Reading a nanobody interface on a bacterial helix-turn-helix protein

Near the start of this target, a lysine stands out from a helix whose neighbouring side chains are mostly greasy. A binder that settles here has to satisfy a positive charge and cover oily surface at the same time. The target is a helix-turn-helix domain protein from Clostridium, and domains of this family commonly bind DNA. The binder is a nanobody, a single antibody domain that makes contact mainly through three loops, CDR1, CDR2 and CDR3.

Target sequence: MINILEKLHEKFLENESHERIKFLRRQNNLTIREAAEKSITTEKCWSDWEHGKVVPRDKNKKIIASVLGVDVETIFGTSQEVEEFIR

Starting nanobody: QVQLVESGGGLVQPGGSLRLSCAASGFIFGYIHTSWVRQAPGEGFEWVSSIFHDGEIHDGDSAKGRFTTSRDDAKNTLYLQMSNLQPEDTGVYYCATVKIIGLRGVSISWGQGTQVTVSS

The two are predicted to dock like this:
Amino acid sequence: MINILEKLHEKFLENESHERIKFLRRQNNLTIREAAEKSITTEKCWSDWEHGKVVPRDKNKKIIASVLGVDVETIFGTSQEVEEFIR
Amino acid sequence: QVQLVESGGGLVQPGGSLRLSCAASGFIFGYIHTSWVRQAPGEGFEWVSSIFHDGEIHDGDSAKGRFTTSRDDAKNTLYLQMSNLQPEDTGVYYCATVKIIGLRGVSISWGQGTQVTVSS
């Protein structure tokens, strides 16, 4: 059980931030439209965030994390920060 | 609201086969990590098999060579095909989902389970 959960986390954290946004949106069973509505932005803007076309500003990083139900660091933290938290 | 309902359990003789199903509502199996877990009478939980959101399958020692995990995305249903069942496979089989909620945090949702009994 524990090793498989560690593998899931490892696979998730190997992704770039824009890929983590897409993963977490799908995990929450949200369409791009729904995510955009919750973040009070357009579908195009949310799509650009998910595809790495636009890097969110700091205030929008907090909004994205809040919509997706995680801490900002879970989406936008570096691999080094994650290694320090995992052990 | 996420709901998981396991079915397909029953009484079988040693060497027999069963196919377990897990039907989901409130989420899509293709977006989330899902596992089969079992509990024998008087024992702790044992991980049987997992299918990741990307379709990658990982089997526990008890499943290798005998059990096959699969997913039908059209029906949003997870399956466990069990073969060559033995009395030690007796237990309640659960479908569980795992969501990432933080750097080290996960959230696990469980079904009610389906009883598998292997006995003469």

Residues are numbered sequentially along each chain. The structures are computed models, and the effect of each edit is likewise judged from calculated interface scores, not from experiment.

The lysine is Lys11 of the target. In the starting model, the binder's Asp54 and Glu56 in CDR2 both form salt bridges with it, while Phe52 lies across target residues Ile4, Lys7, Leu8 and Lys11. From CDR3, Ile100 reaches Leu8, His9, Phe12 and Phe23, and Leu103 covers a second patch around Glu73 and Thr74. Each variant below is compared with the best design so far, and replaces it only if its predicted binding is better.

The first variant carries G102S in CDR3. Gly102 has no side chain, but its backbone hydrogen-bonds to the target's His9. Predicted binding is unchanged, and the starting design stays in place. Ser102 keeps the backbone bond to His9, and serine is probably small enough to fit where glycine did.

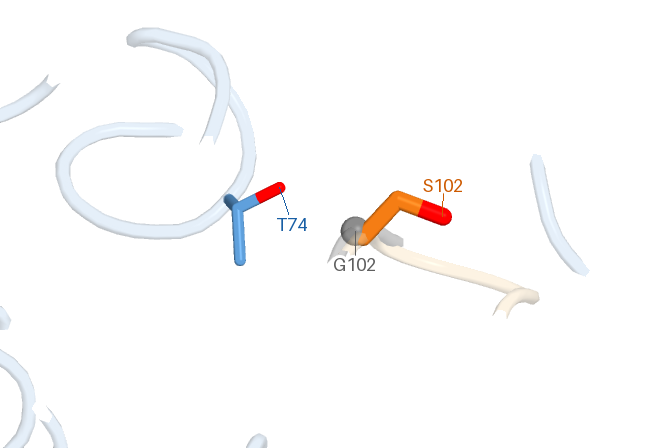
Close-up of G102S near the target's Thr74, with the old side chain in gray, the new one in orange and the target in blue. These views use one predicted model apiece and draw its polar contacts as dashes; the text counts only contacts that most of the models share.

I32V trims a CDR1 side chain that packs on the target's Gln27. The calculation disfavors it, so Ile32 stays. Val32 still packs on Gln27, but the binder's His58, some way off in CDR2, loses its contact with Ile4. Valine is slightly smaller than isoleucine and may fill the space less well, though the contacts only partly account for the result.

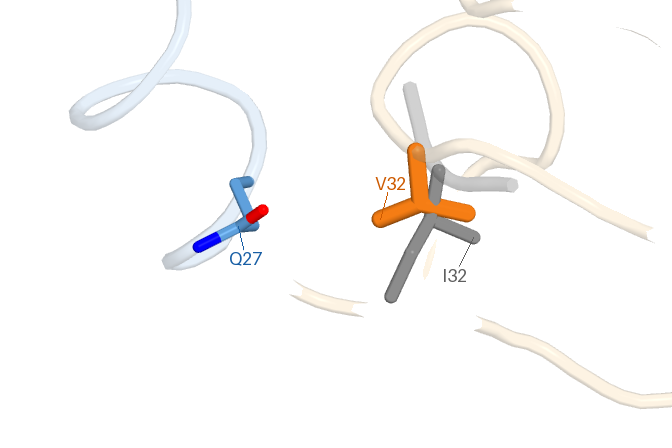
Close-up of I32V beside the target's Gln27.

L103Q changes a CDR3 residue with a large share of the interface. The backbone of Leu103 hydrogen-bonds to the target's His9 and Thr74, and its side chain packs on Glu73, Thr74, Val82 and Phe85. Predicted binding is greatly reduced, and the edit is dropped. The model no longer places the binder with confidence, so new contacts can't be read from it. A likely reason is that polar glutamine is a poor substitute for a greasy side chain at this spot.

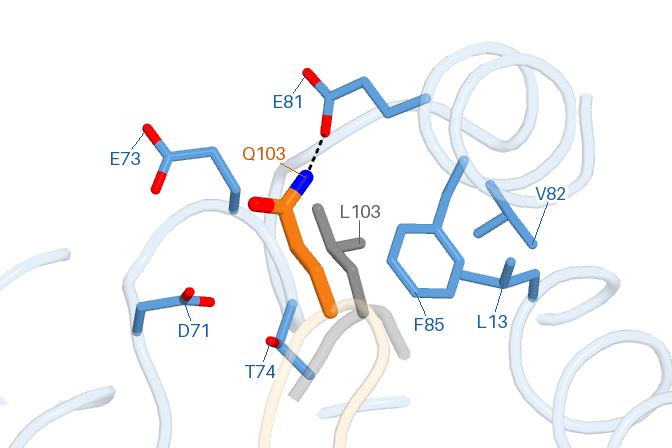
Close-up of L103Q, with target residues including Glu73, Thr74, Val82 and Phe85.

With I100Y, the edit falls on the CDR3 residue that packs on the target's Leu8, His9, Phe12 and Phe23 and hydrogen-bonds to Gln27 through its backbone. Predicted binding is reduced, and Ile100 remains. Tyr100 keeps the bond to Gln27 and adds a hydrogen bond to His9, but it loses Phe23. Elsewhere, the binder's Arg104 gains a salt bridge with Asp71, while Ser50, Phe52 and His58 all lose their packing on Ile4. The bulkier tyrosine may push the binder slightly out of place, costing more than the new polar contacts return.

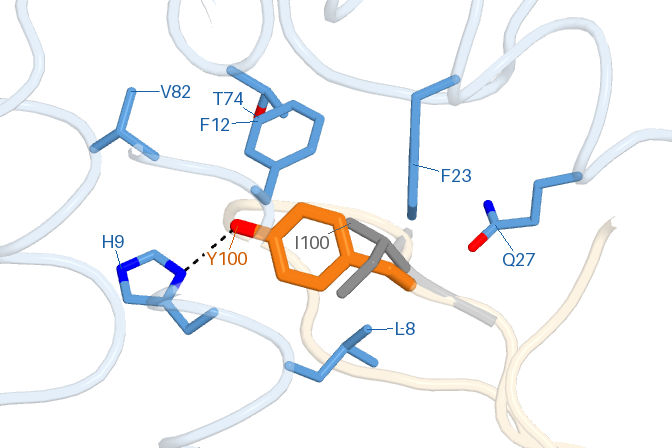
Close-up of I100Y, with target residues including Leu8, His9, Phe12 and Phe23.

Two edits come together in the next variant: Y31F in CDR1 and D54N in CDR2. Tyr31 packs on the target's Arg26, and Asp54 forms a salt bridge with Lys11. The pair is disfavored by the calculation and goes no further. Phe31 still packs on Arg26, whereas Asn54 has no steady contact with the target. Asparagine is close to aspartate in size but carries no charge, so the lost salt bridge is a plausible cause. Since the edits were made together, the share of each is unknown.

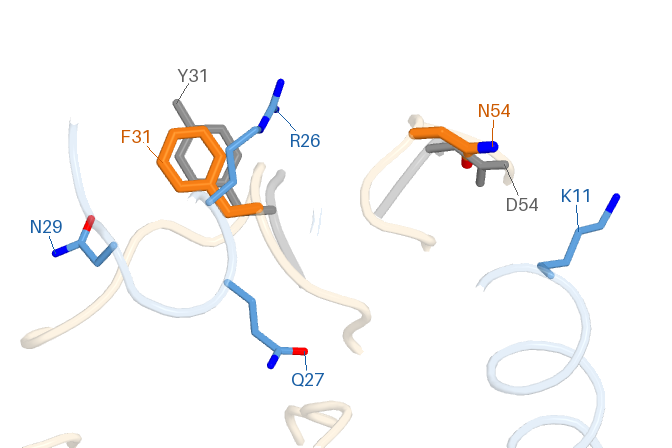
Close-up of Y31F and D54N, with the target's Lys11, Arg26, Gln27 and Asn29.

H58V replaces a CDR2 histidine that packs on the target's Ile4 and Lys7. The calculation favors this variant, which becomes the best design so far. Val58 touches the same two residues, and the neighbouring Glu56 now bridges to Lys7 as well as Lys11. Greasy valine is probably a better partner for Ile4 than the more polar histidine.

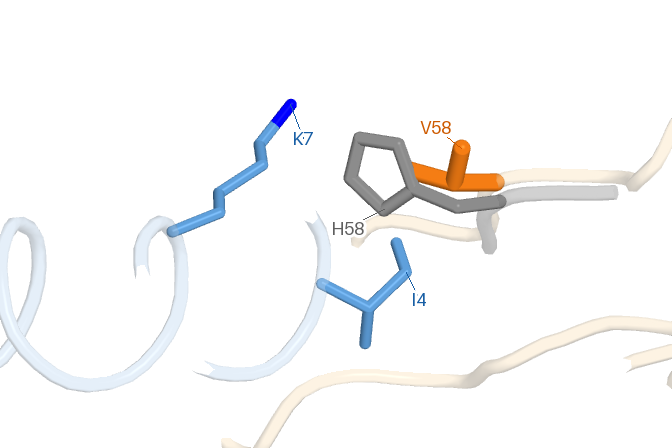
Close-up of H58V with the target's Ile4 and Lys7.

F29I sits in CDR1, where Phe29 has no steady contact with the target. Predicted binding is improved, and Ile29 is carried forward alongside Val58. The new side chain doesn't touch the target either, so the contacts don't explain the gain. An indirect effect on the loop is possible, but nothing here shows it.

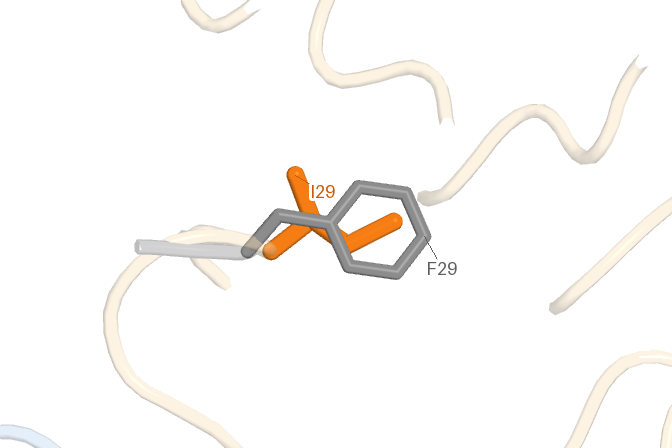
Close-up of F29I, where no target residue is close enough to be drawn.

F52Q acts on the CDR2 phenylalanine that spans Ile4, Lys7, Leu8 and Lys11 of the target. The calculation strongly disfavors it, and Phe52 is kept. Gln52 only grazes Lys11. The damage spreads: Glu56 loses its bridge to Lys7, Val58 its packing on Ile4, and Leu103 its packing on Thr74. A few contacts appear elsewhere, including backbone hydrogen bonds from Gly30 and His53 to Arg26, but they don't make up the difference. Glutamine probably lacks the broad, greasy surface needed to cover this helix.

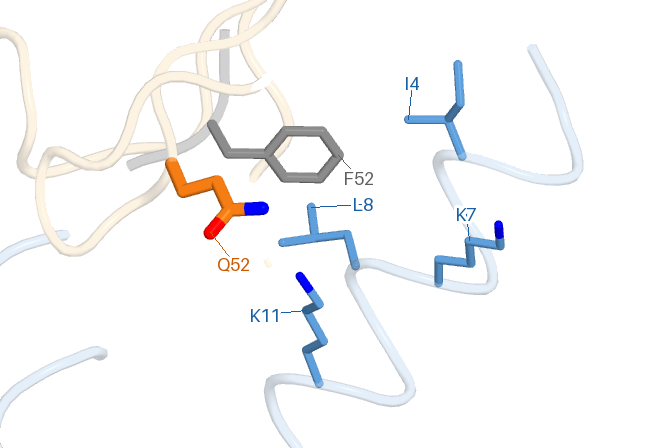
Close-up of F52Q with the target's Ile4, Lys7, Leu8 and Lys11.

E56D shortens the CDR2 acid that bridges to both Lys7 and Lys11. Predicted binding is unchanged, so Glu56 stays. Asp56 holds on to Lys11 but no longer reaches Lys7. The negative charge near Lys11 is retained, and the bridge to Lys7 seems to add little.

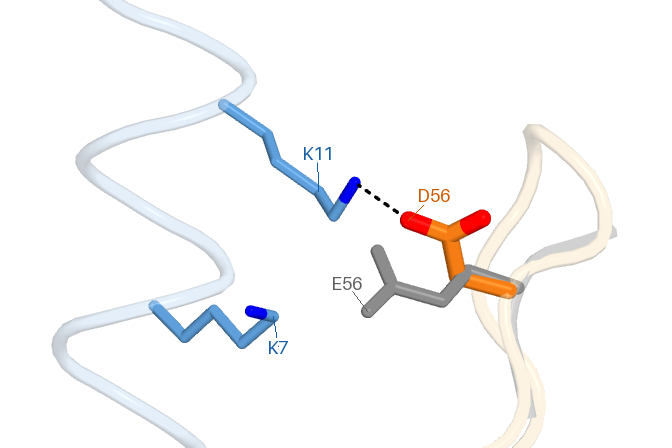
Close-up of E56D with the target's Lys7 and Lys11.

Another paired variant joins H53D in CDR2 with I101V in CDR3. His53 packs on the target's Phe23, and Ile101 makes only slight contact with Gly69 and Val70. The calculation sees no real difference, and neither edit is kept. Asp53 still packs on Phe23, Val101 makes the same slight contact, and Leu103 picks up Phe85. The largely preserved contacts fit the level result, though opposing effects within the pair can't be ruled out.

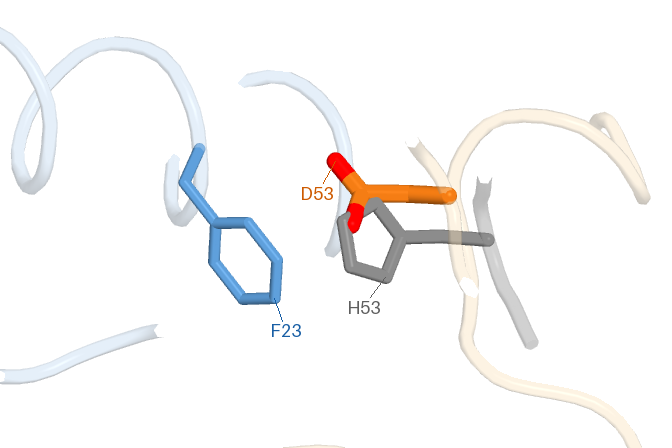
Close-up of H53D beside the target's Phe23.

G26S is made at the start of CDR1, where in the best design so far the backbone of Gly26 hydrogen-bonds to the target's Asn29. Predicted binding holds level, and glycine stays. Ser26 makes the same backbone bond, and its small side chain apparently does not disturb it.

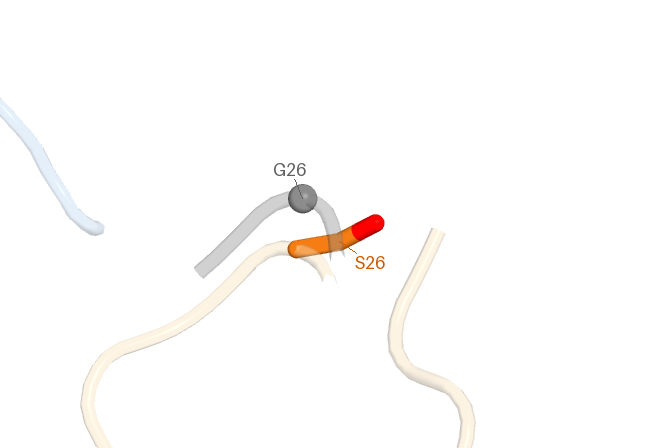
Close-up of G26S, where no target residue is close enough to be drawn.

R104L swaps a charged CDR3 side chain for a greasy one. In the best design so far, Arg104 only brushes the target's His9. Predicted binding is again unchanged, and the arginine remains. Leu104 brushes His9 just as lightly, so the side chain probably has little influence here.

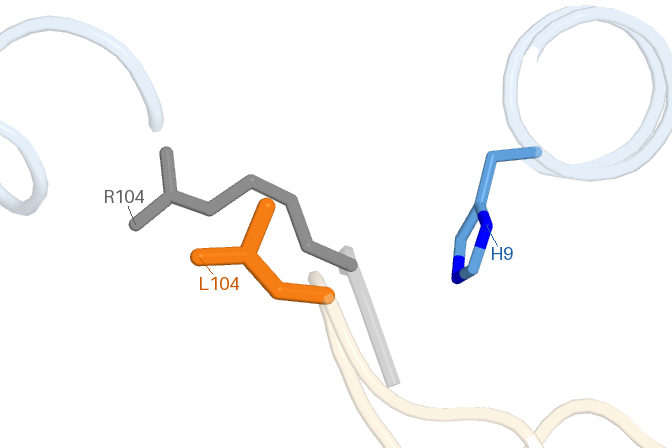
Close-up of R104L beside the target's His9.

V98F enlarges a CDR3 residue that packs on Leu5 and Leu8 of the target. The variant comes out even with the best design so far, which is retained. Phe98 keeps Leu5 but loses Leu8. Its extra greasy surface may offset the missing contact.

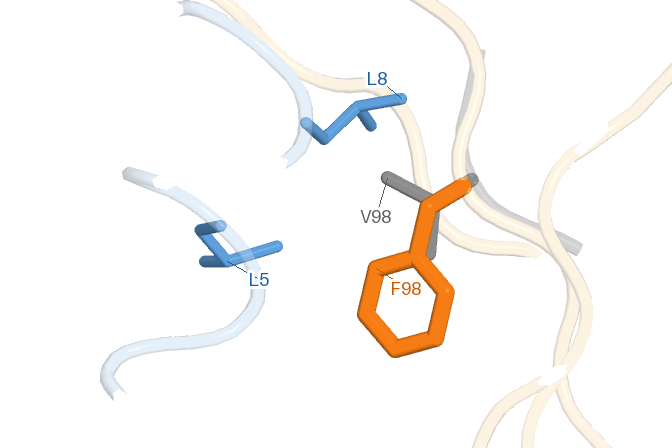
Close-up of V98F with the target's Leu5 and Leu8.

G102R returns to the CDR3 glycine whose backbone bonds to His9, this time adding a long, charged side chain. It is disfavored by the calculation and set aside. Arg102 loses the backbone bond and makes only slight contact with His9, Val70 and Thr74. Its bulk probably keeps the loop from sitting as close as it does with glycine or serine.

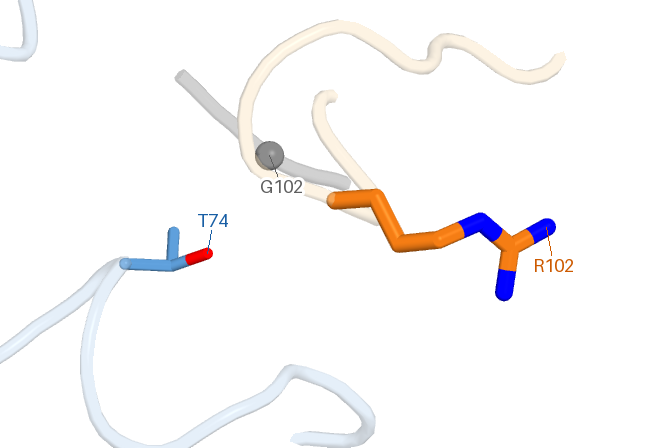
Close-up of G102R near the target's Thr74.

One more variant pairs H33L in CDR1 with G102S. His33 packs on the target's Leu8, and Gly102 makes its backbone bond to His9. Predicted binding is improved, and both edits enter the best design so far. Leu33 packs on Ile4 as well as Leu8, while Ser102 keeps the bond to His9. A greasy leucine suits these two residues, and G102S alone made no difference in the starting design, so H33L is the likelier source of the gain. It was not tested by itself.

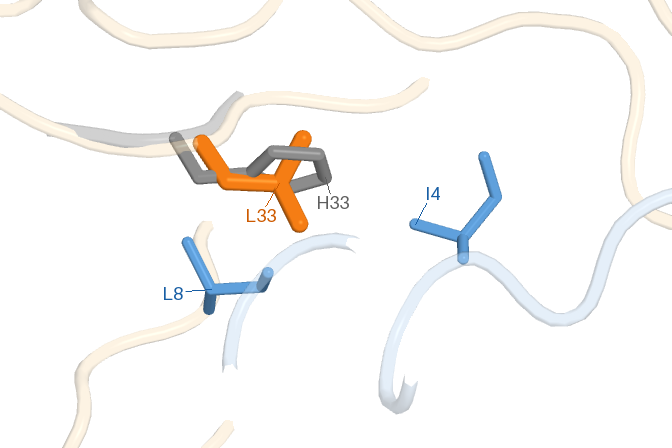
Close-up of H33L with the target's Ile4 and Leu8.

G30A adds a single methyl group in CDR1, at a glycine with no steady contact with the target. Predicted binding is unchanged, and Gly30 stays. Ala30 makes no steady contact either, which fits the flat result.

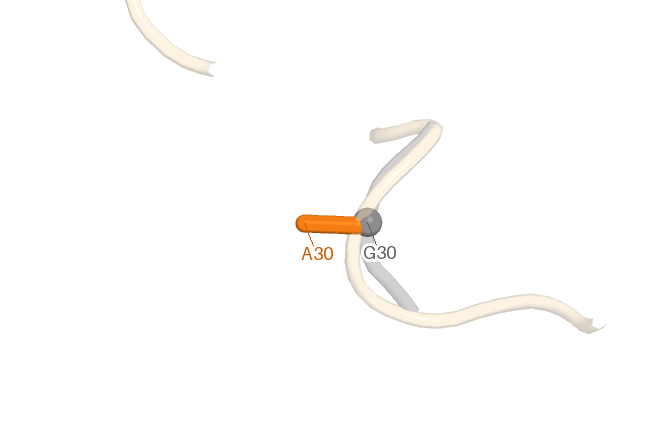
Close-up of G30A, where no target residue is close enough to be drawn.

The overall best design is therefore the starting nanobody with F29I, H33L, H58V and G102S. Its predicted binding is far better than that of the start, and its interface is modelled with confidence.

Final nanobody: QVQLVESGGGLVQPGGSLRLSCAASGFIIGYILTSWVRQAPGEGFEWVSSIFHDGEIVDGDSAKGRFTTSRDDAKNTLYLQMSNLQPEDTGVYYCATVKIISLRGVSISWGQGTQVTVSS

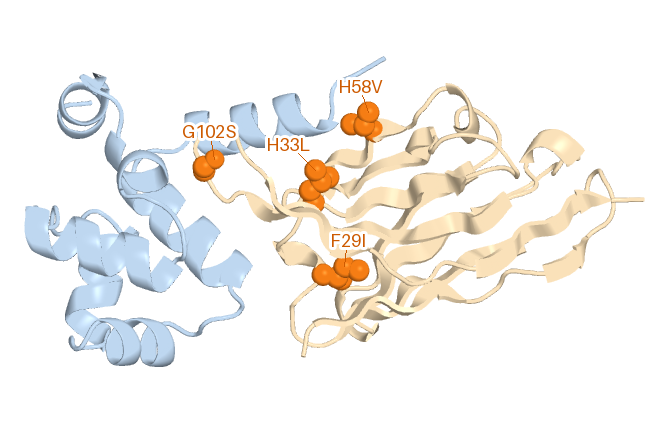
The whole final complex, with the target in pale blue, the binder in pale orange and the side chains that differ from the start shown as orange spheres.

What does this target want from a binder? Above all, the predictions favor greasy side chains over its helices. Position 52 needs a broad one such as phenylalanine to cover Ile4, Lys7, Leu8 and Lys11, and position 103 needs leucine near Glu73 and Thr74; polar glutamine is strongly disfavored at both. Isoleucine is preferred to tyrosine at 100 and to valine at 32. Valine is better than histidine at 58, beside Ile4, and leucine probably better than histidine at 33. Position 98 accepts valine or phenylalanine.

Lys11 calls for negative charge. Either acid serves at 56, and aspartate looks worth keeping at 54, although its loss was tested only together with Y31F. Position 102 should stay small so that its backbone can reach His9: glycine and serine suit it, arginine does not. Isoleucine is favored at 29 for reasons the contacts don't reveal, while the edits tried at 26, 30 and 104 change little. The main things to avoid are polar replacements at the greasy centres, bulk at 102, and giving up the acids that face Lys11.